The target was a nitroreductase family deazaflavin-dependent oxidoreductase from a Myxococcales bacterium.

Target sequence: MALYFKPRGELLGRISRIHTWLYRKTRGRVGHGLIGLKILLLGSVGRKSGQLRVAPLPYFRVADYLVVIASNAAQAKHPAWYHNIRANPLVDVQLKGERFSARTRVLEGEERERAWRVVTTKEPRYAHYQELVERKIPVVALERVAT

Starting nanobody, numbered sequentially like the target: QVQLQESGGGLVQAGGSLRLSCAASGGTDNINRMAWFRQAPGKAREFAAGIYVLSDSTDYEDSVKGRFTISRDNAKNTMYLQMNSLKPEDTAVYYCAAYVWFRDGNIYSEEGYEYWGKGTQVTVSS

This is the structural model for those sequences.
């Protein structure tokens, strides 16, 4: 069952913190699957504040890379993590039990449109989210940084 | 639990150099980031330099940029702080600290860091 909801920012924050805790505690055994989506944890740092922000995000495989979608549950403003990665593209990722650093790249032009088609074909709710907001929803690639 | 031990502190004349080491032991696989904090006499403990464990990306407080270099040796689980062009205002106790993956907190503030060493004194004379 697909859930299309638009919770208040405070409720969204509480849900995200609980989800993050379960995901982290269980190394993704609980929380990797949510409402029909596969979830990773993304940690981004506010450039000025230094505050680490952890968001559980749906991800999609597009060709040979992963993307996350800055839909913010169809809210009018971009999510906080999106603003963080625009200032500092280095993020922390946990995918199930695996942890790695990645460099984010906001997809543009034809590359963005191809990824968007893959995403919305796999999960039509994102096409619906785009109808609910005037901003163009960013599609962000995660490019693993070599260790 | 993670244990951190600093070494390499001492007395040095202004313009000189020191290299601090922080050896980490215990369950270090849960550590995302390591940092040096310093506490000057009569002041709060403040961030100086930090490094991400897997990417080796670094941050520096403005007053030490260009003079201090943080690095890591993955094989030895050891972090280093190379301090060059030292000034009397660099006199402080230097603490090694470690940040756990996805811990809530601020990476530039001491309350974000779960594990701490006991500190090593650096004194820079005029």
């Amino acid at each position: 069952m697909a859930l299309y909801f638009k919770p208040r920012g405070e409720l969204l924050g509480r849900i995200s913190r609980i989800h993050t805790w379960l995901y982290r505690k269980t190394r993704g055994r609980v929380g990797h699957g949510l409402i029909g989506l596969k979830i990773l944890l993304l940690g981004s740092v506010g450039r000025k504040s230094g505050q680490l922000r952890v968001a559980p995000l749906p991800y999609f495989r597009v060709a040979d890379y992963l993307v996350v979608i800055a839909s913010n549950a169809a809210q009018a403003k971009h999510p906080a993590w999106y603003h963080n990665i625009r200032a500092n593209p280095l993020v922390d990722v946990q995918l199930k039990g695996e942890r790695f650093s990645a460099r984010t790249r906001v997809l543009e032009g034809e590359e963005r449109e191809r990824a968007w088609r893959v995403v919305t074909t796999k999960e039509p709710r994102y096409a619906h989210y785009q109808e609910l907001v005037e901003r163009k929803i960013p599609v962000v690639a995660l490019e693993r940084v070599a260790t | 639990q993670v244990q951190l031990q600093e070494s390499g502190g001492g007395l040095v004349q202004a313009g000189g150099s020191l290299r601090l080491s922080c050896a980490a032991s215990g369950g270090t696989d849960n550590i995302n980031r390591m940092a040096w904090f310093r506490q000057a006499p009569g002041k709060a403990r403040e961030f100086a330099a930090g490094i991400y464990v897997l990417s080796d990306s670094t941050d520096y407080e403005d007053s030490v940029k260009g003079r201090f270099t943080i690095s890591r040796d993955n094989a030895k689980n050891t972090m280093y702080l190379q301090m060059n062009s030292l000034k009397p205002e660099d006199t402080a106790v230097y603490y090694c600290a470690a940040y756990v993956w996805f811990r809530d907190g601020n990476i530039y503030s001491e309350e974000g860091y779960e594990y701490w060493g006991k500190g090593t004194q650096v004194t820079v004379s005029s």

All structures and binding effects described here were computed, so experiments might show something different.

The first step combined two binder edits, Tyr52 to Leu in CDR2 and Tyr108 to Phe in CDR3, and scored below the starting design. Tyr52 had rested against target Leu90, and Tyr108 against target Ser49 and Gly50. The variant could not be placed reliably on the target, and neither edit could be blamed alone. The starting sequence remained the working design.

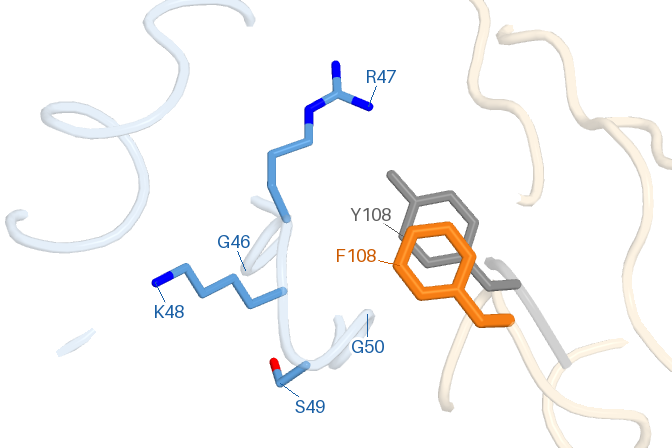
Tyr108 to Phe near target residues Gly46 through Gly50, with the old side chain in gray, the new one in orange and the target in blue. The close-ups each come from a single predicted structure, whose polar contacts are dashed; the description keeps to bonds found in a majority of the models.

Asn32 to Arg, in CDR1, was predicted to destabilize the complex greatly. Asn32 had formed a hydrogen bond with target Asp92, whereas the variant had no dependable binding position. Although arginine can pair with aspartate, its long side chain may not have fitted here.

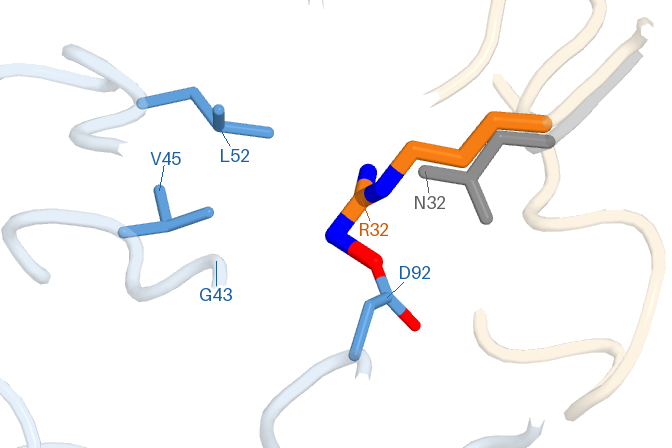
Asn32 to Arg, with target Gly43, Val45, Leu52 and Asp92.

Phe102 to Leu, in CDR3, scored above the working design and was kept. Leucine retained the ring's packing against target Leu41, Val54, Asp92 and Gln94, gave up Gly43 and Val93, and met Arg24 through a backbone hydrogen bond. Binder Asp104 also gained a hydrogen bond to the backbone of target Val54, and binder Ile107 reached target Leu52. A smaller hydrophobic side chain may have let the loop settle closer to the target's strands.

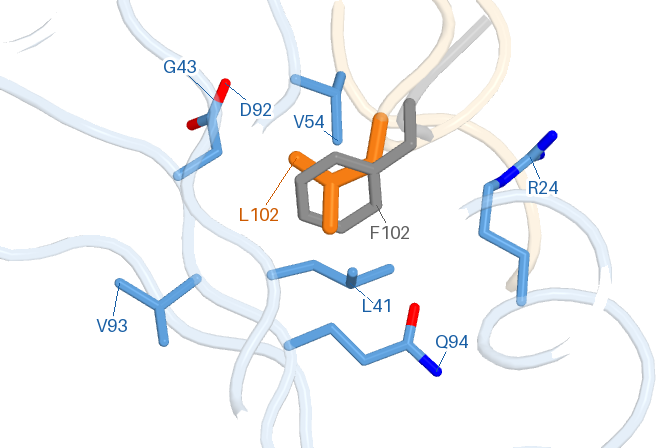
Phe102 to Leu among target Arg24, Leu41, Gly43, Val54, Asp92, Val93 and Gln94.

Ser57 to Leu, in CDR2, left predicted stability essentially unchanged and was not adopted. Serine had only grazed target Leu90, while leucine packed against it, but this added hydrophobic contact brought no evident benefit.

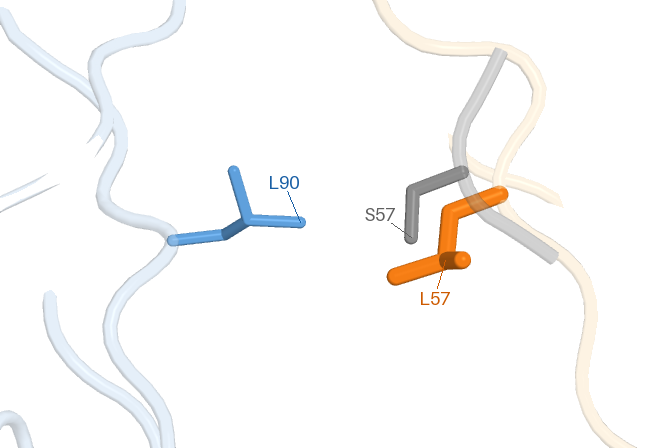
Ser57 to Leu beside target Leu90.

With Gly105 to Leu in CDR3, the binder scored far below the working design. The glycine backbone had hydrogen-bonded to target Gln51 and to the backbone of target Leu52. No reliable arrangement emerged for the variant, possibly because a bulky side chain obstructed this close approach of the two main chains.

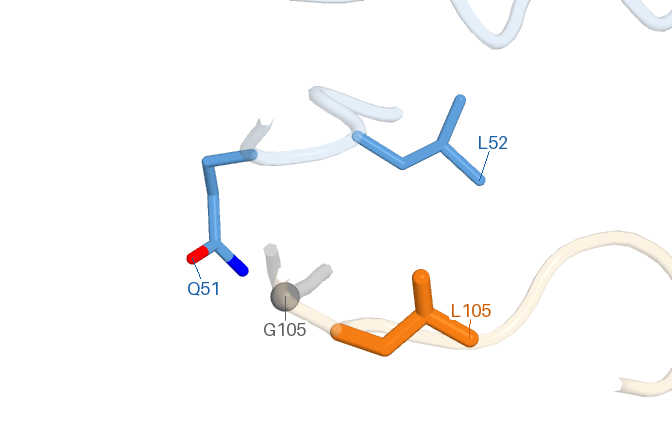
Gly105 to Leu, with target Gln51 and Leu52.

The next step paired Tyr52 to Val in CDR2 with Leu102 to Lys in CDR3 and was predicted to destabilize the complex severely. Position 52 touched the target only lightly with either residue. Lys102 held no stable contact, losing leucine's packing against target Leu41, Val54, Asp92 and Gln94 and its backbone bond to Arg24. New contacts elsewhere, including a salt bridge from binder Arg33 to target Asp92, did not compensate. A charge was plausibly unwelcome on this partly hydrophobic patch, although the two edits were not tested separately.

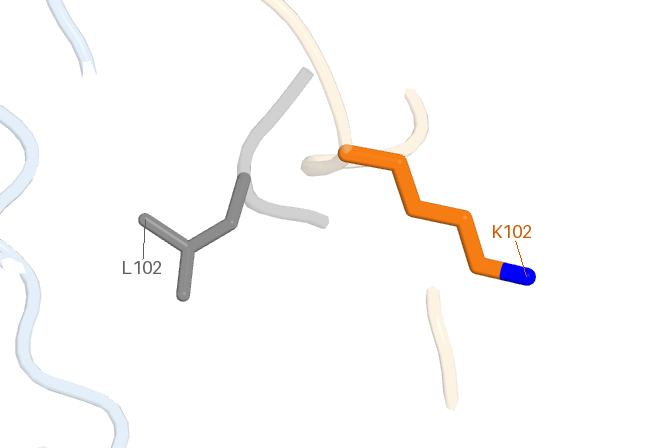
Leu102 to Lys, with the old binder laid onto the new pose and no target residue near enough to draw.

Gly105 to Ala scored about level with the working design, which kept its glycine. Alanine preserved the CDR3 backbone bonds to target Gln51 and Leu52, and binder Asp104 gained a hydrogen bond to target Gln51. The position apparently had room for a methyl group, though not for leucine.

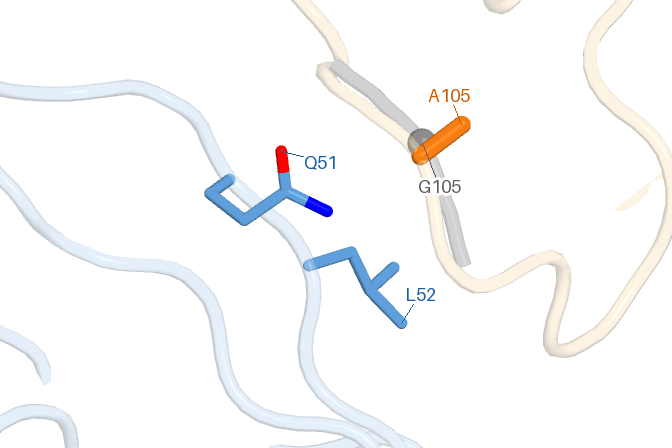
Gly105 to Ala beside target Gln51 and Leu52.

Asp104 to Glu, in CDR3, was predicted to stabilize the complex and was carried forward. Glutamate maintained the hydrogen bond to the backbone of target Val54 and added packing against target Arg53 and Val54. Its extra methylene probably allowed it to lie along the strand while still reaching its bonding partner.

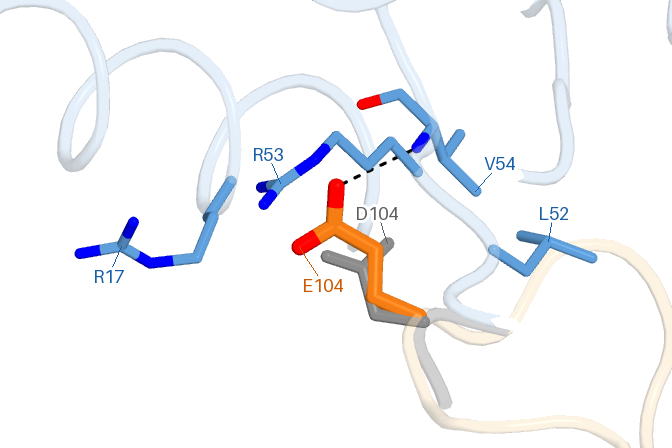
Asp104 to Glu, with target Arg17, Leu52, Arg53 and Val54.

Changing Ile107 to Ser in CDR3 gave a variant that scored far below the working design. The main-chain pairing with target Gly50 survived, and serine added a hydrogen bond to that residue's backbone. However, isoleucine's packing against target Val45, Gly50 and Leu52 disappeared, as did that of binder Asn106 against target Gly50. The new bond and a contact from binder Tyr108 to target Ser49 seemed poor substitutes for covering this hydrophobic surface.

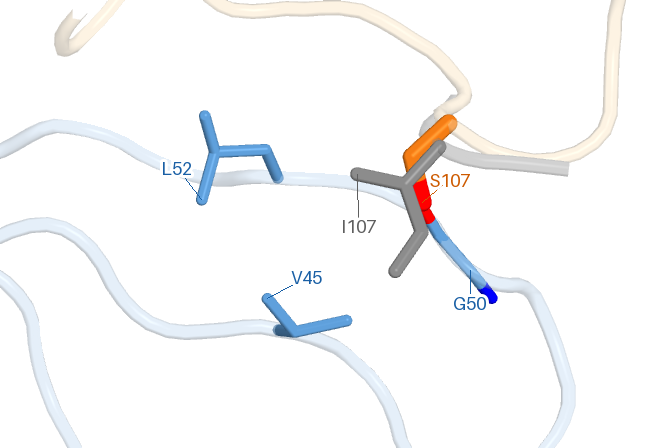
Ile107 to Ser near target Val45, Gly50 and Leu52.

Two CDR1 edits, Asp29 to Ser and Asn32 to Gly, together scored above the working design, and both were retained. Position 29 kept its backbone hydrogen bond to target Arg99, while position 32 lost its hydrogen bond to target Asp92. These contacts did not explain the gain, which could not be assigned to either edit alone.

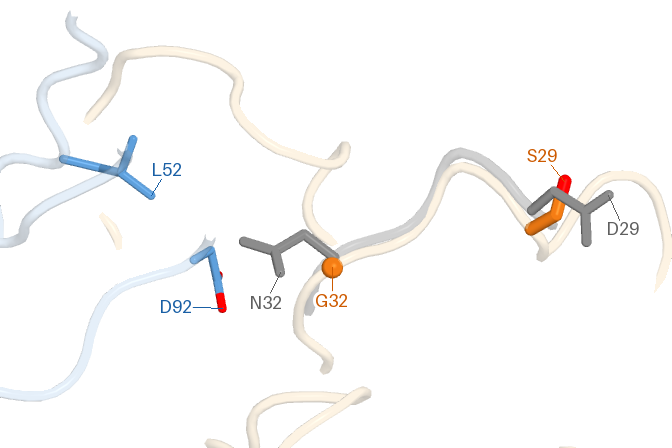
Asp29 to Ser and Asn32 to Gly, with target Leu52 and Asp92.

A large destabilization was predicted for Asn106 to Ser in CDR3. Serine still hydrogen-bonded to the backbone of target Ser49 but no longer lay against target Gly50, and binder Gly105 lost its backbone bond to target Gln51. The larger amide may therefore have helped to seat the neighboring stretch of loop.

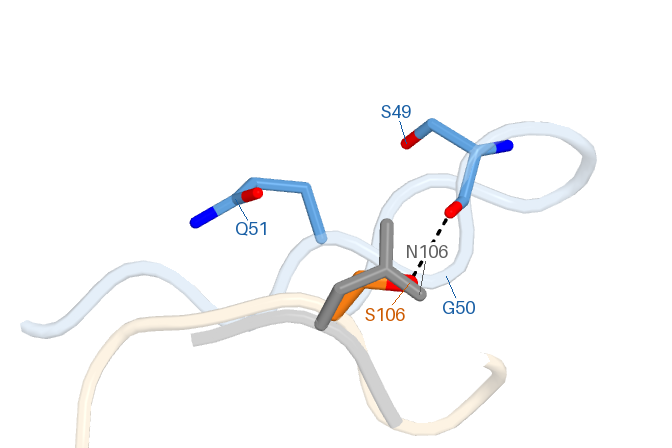
Asn106 to Ser beside target Ser49, Gly50 and Gln51.

Ser55 to Met, in CDR2, scored far below the working design. Serine had just brushed target Leu90, Ser101 and Thr147. Methionine packed against Leu90 and Ser101, but binder Leu54 lost its contact with target Arg99. Making room for the longer side chain may have displaced a more useful neighbor.

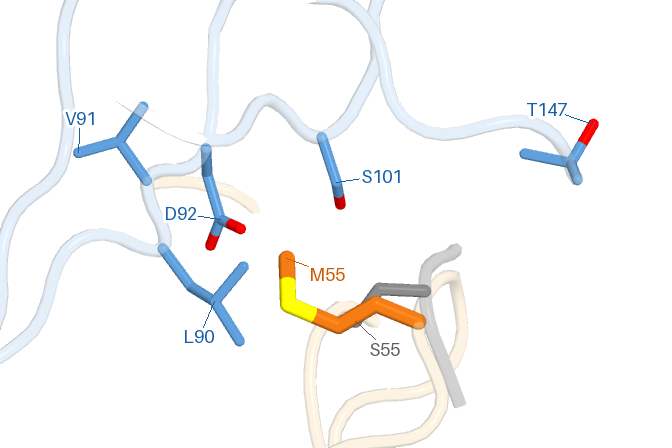
Ser55 to Met, with target Leu90, Val91, Asp92, Ser101 and Thr147.

Tyr52 to Phe, in CDR2, was predicted to stabilize the complex and entered the working design. Tyrosine had made only glancing contact with target Val45 and Asp92, whereas phenylalanine packed against Val45. Binder Tyr108 also gained a hydrogen bond to the backbone of target Arg47. Removing the hydroxyl probably suited the ring to its nonpolar partner. Whether the ring itself was needed remained open, since leucine and valine had been tried only alongside other edits.

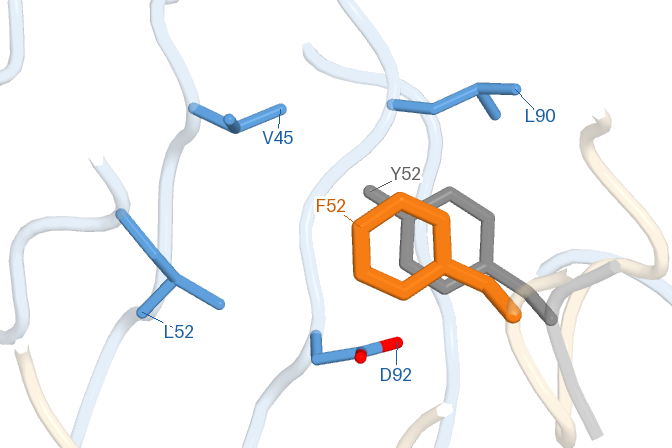
Tyr52 to Phe among target Val45, Leu52, Leu90 and Asp92.

Val100 to Leu, in CDR3, made no appreciable difference to predicted stability and was set aside. Valine had scarcely reached target Arg24 and leucine made no lasting contact, consistent with a position that contributed little directly to the interface.

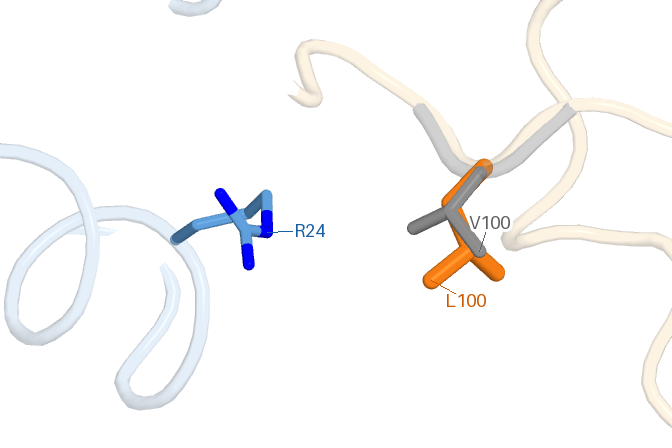
Val100 to Leu near target Arg24.

Gly32 to Gln in CDR1, combined with Leu54 to Gln in CDR2, scored far below the working design. Position 32 stayed in marginal contact with the target. Position 54 left target Arg99 and Phe100 for Leu90 and Val145. Losing leucine's nonpolar packing may have been costly, but a long side chain at position 32 had also fared badly as arginine, so either edit could have been responsible.

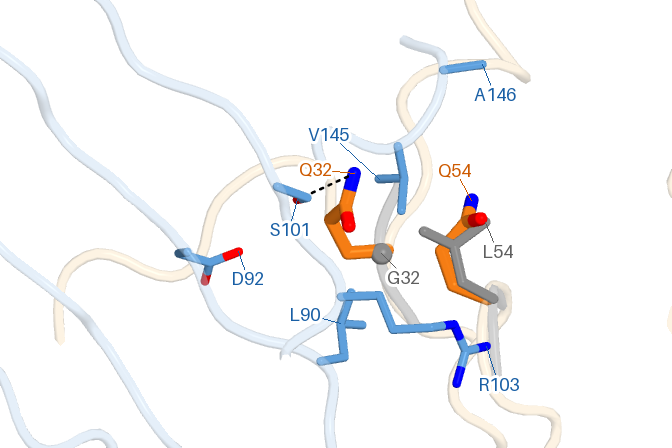
Gly32 to Gln and Leu54 to Gln, with the old binder laid onto the new pose, near target residues including Leu90, Asp92, Ser101 and Val145.

Trp101 to Asp, in CDR3, was predicted to destabilize the complex sharply. Tryptophan had spread across target Arg24, Asp92, Val93, Gln94 and Arg99 and hydrogen-bonded to Gln94. The variant's placement was uncertain. Aspartate presumably could not cover the same surface, and its charge may have been repelled by target Asp92.

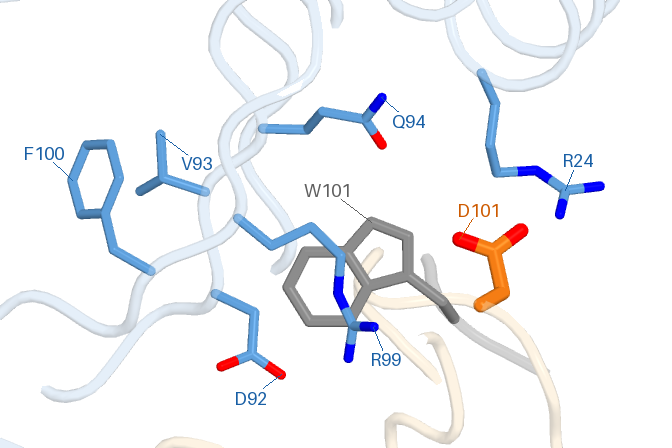
Trp101 to Asp, with the variant laid onto the earlier design's pose, among target Arg24, Asp92, Val93, Gln94, Arg99 and Phe100.

Leu102 to Ile, in CDR3, scored below the working design and was not kept. Isoleucine still packed against target Leu41 and Val54 but exchanged Asp92 and Gln94 for Arg24 and Gly43. Because the two side chains match in size and are both hydrophobic, the result suggested that the position of the branch mattered.

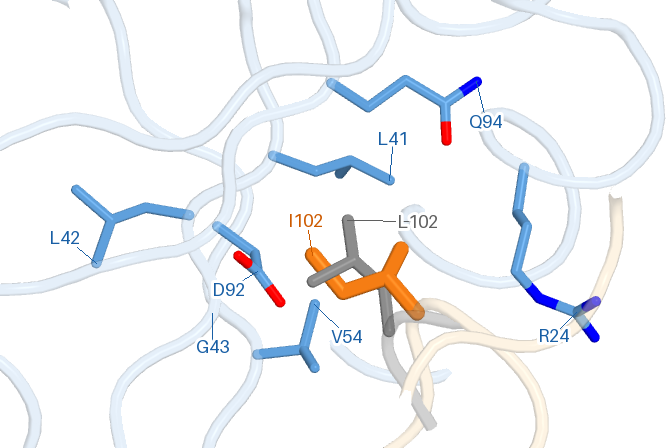
Leu102 to Ile, with target residues including Arg24, Leu41, Gly43, Val54, Asp92 and Gln94.

The best design overall carried Asp29 to Ser, Asn32 to Gly, Tyr52 to Phe, Phe102 to Leu and Asp104 to Glu. It scored far above the starting nanobody, and its interface was modelled with confidence.

Final sequence: QVQLQESGGGLVQAGGSLRLSCAASGGTSNIGRMAWFRQAPGKAREFAAGIFVLSDSTDYEDSVKGRFTISRDNAKNTMYLQMNSLKPEDTAVYYCAAYVWLREGNIYSEEGYEYWGKGTQVTVSS

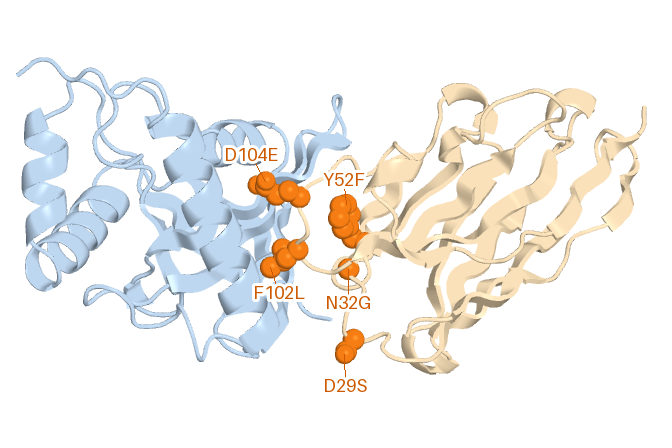
The whole final complex, with the target in pale blue, the binder in pale orange and side chains that differ from the start as orange spheres.

The predictions favored a binder whose CDR3 carried most of the interface, pairing its backbone with target Gly50 and Leu52 and covering the nearby strands with hydrophobic side chains. Within that loop, they preferred a broad aromatic residue at 101, leucine over phenylalanine or isoleucine at 102, and the longer acid, glutamate, at 104. They also favored glycine or alanine at 105, asparagine over serine at 106, and a hydrophobic residue such as isoleucine at 107. Support came from binder Tyr108 along the target loop around Arg47, Phe52 against target Val45, and Leu54 against target Arg99 and Phe100. In CDR1, the small residues Ser29 and Gly32 were favored as a pair.

The predictions argued against bulk at binder positions 32, 55 and 105, and against small polar replacements at 101 and 107. Less certainly, because those edits came in pairs, they also disfavored a charge at 102 and a polar residue at 54. An added contact alone did not ensure better predicted binding, particularly when it came at the expense of existing hydrophobic packing.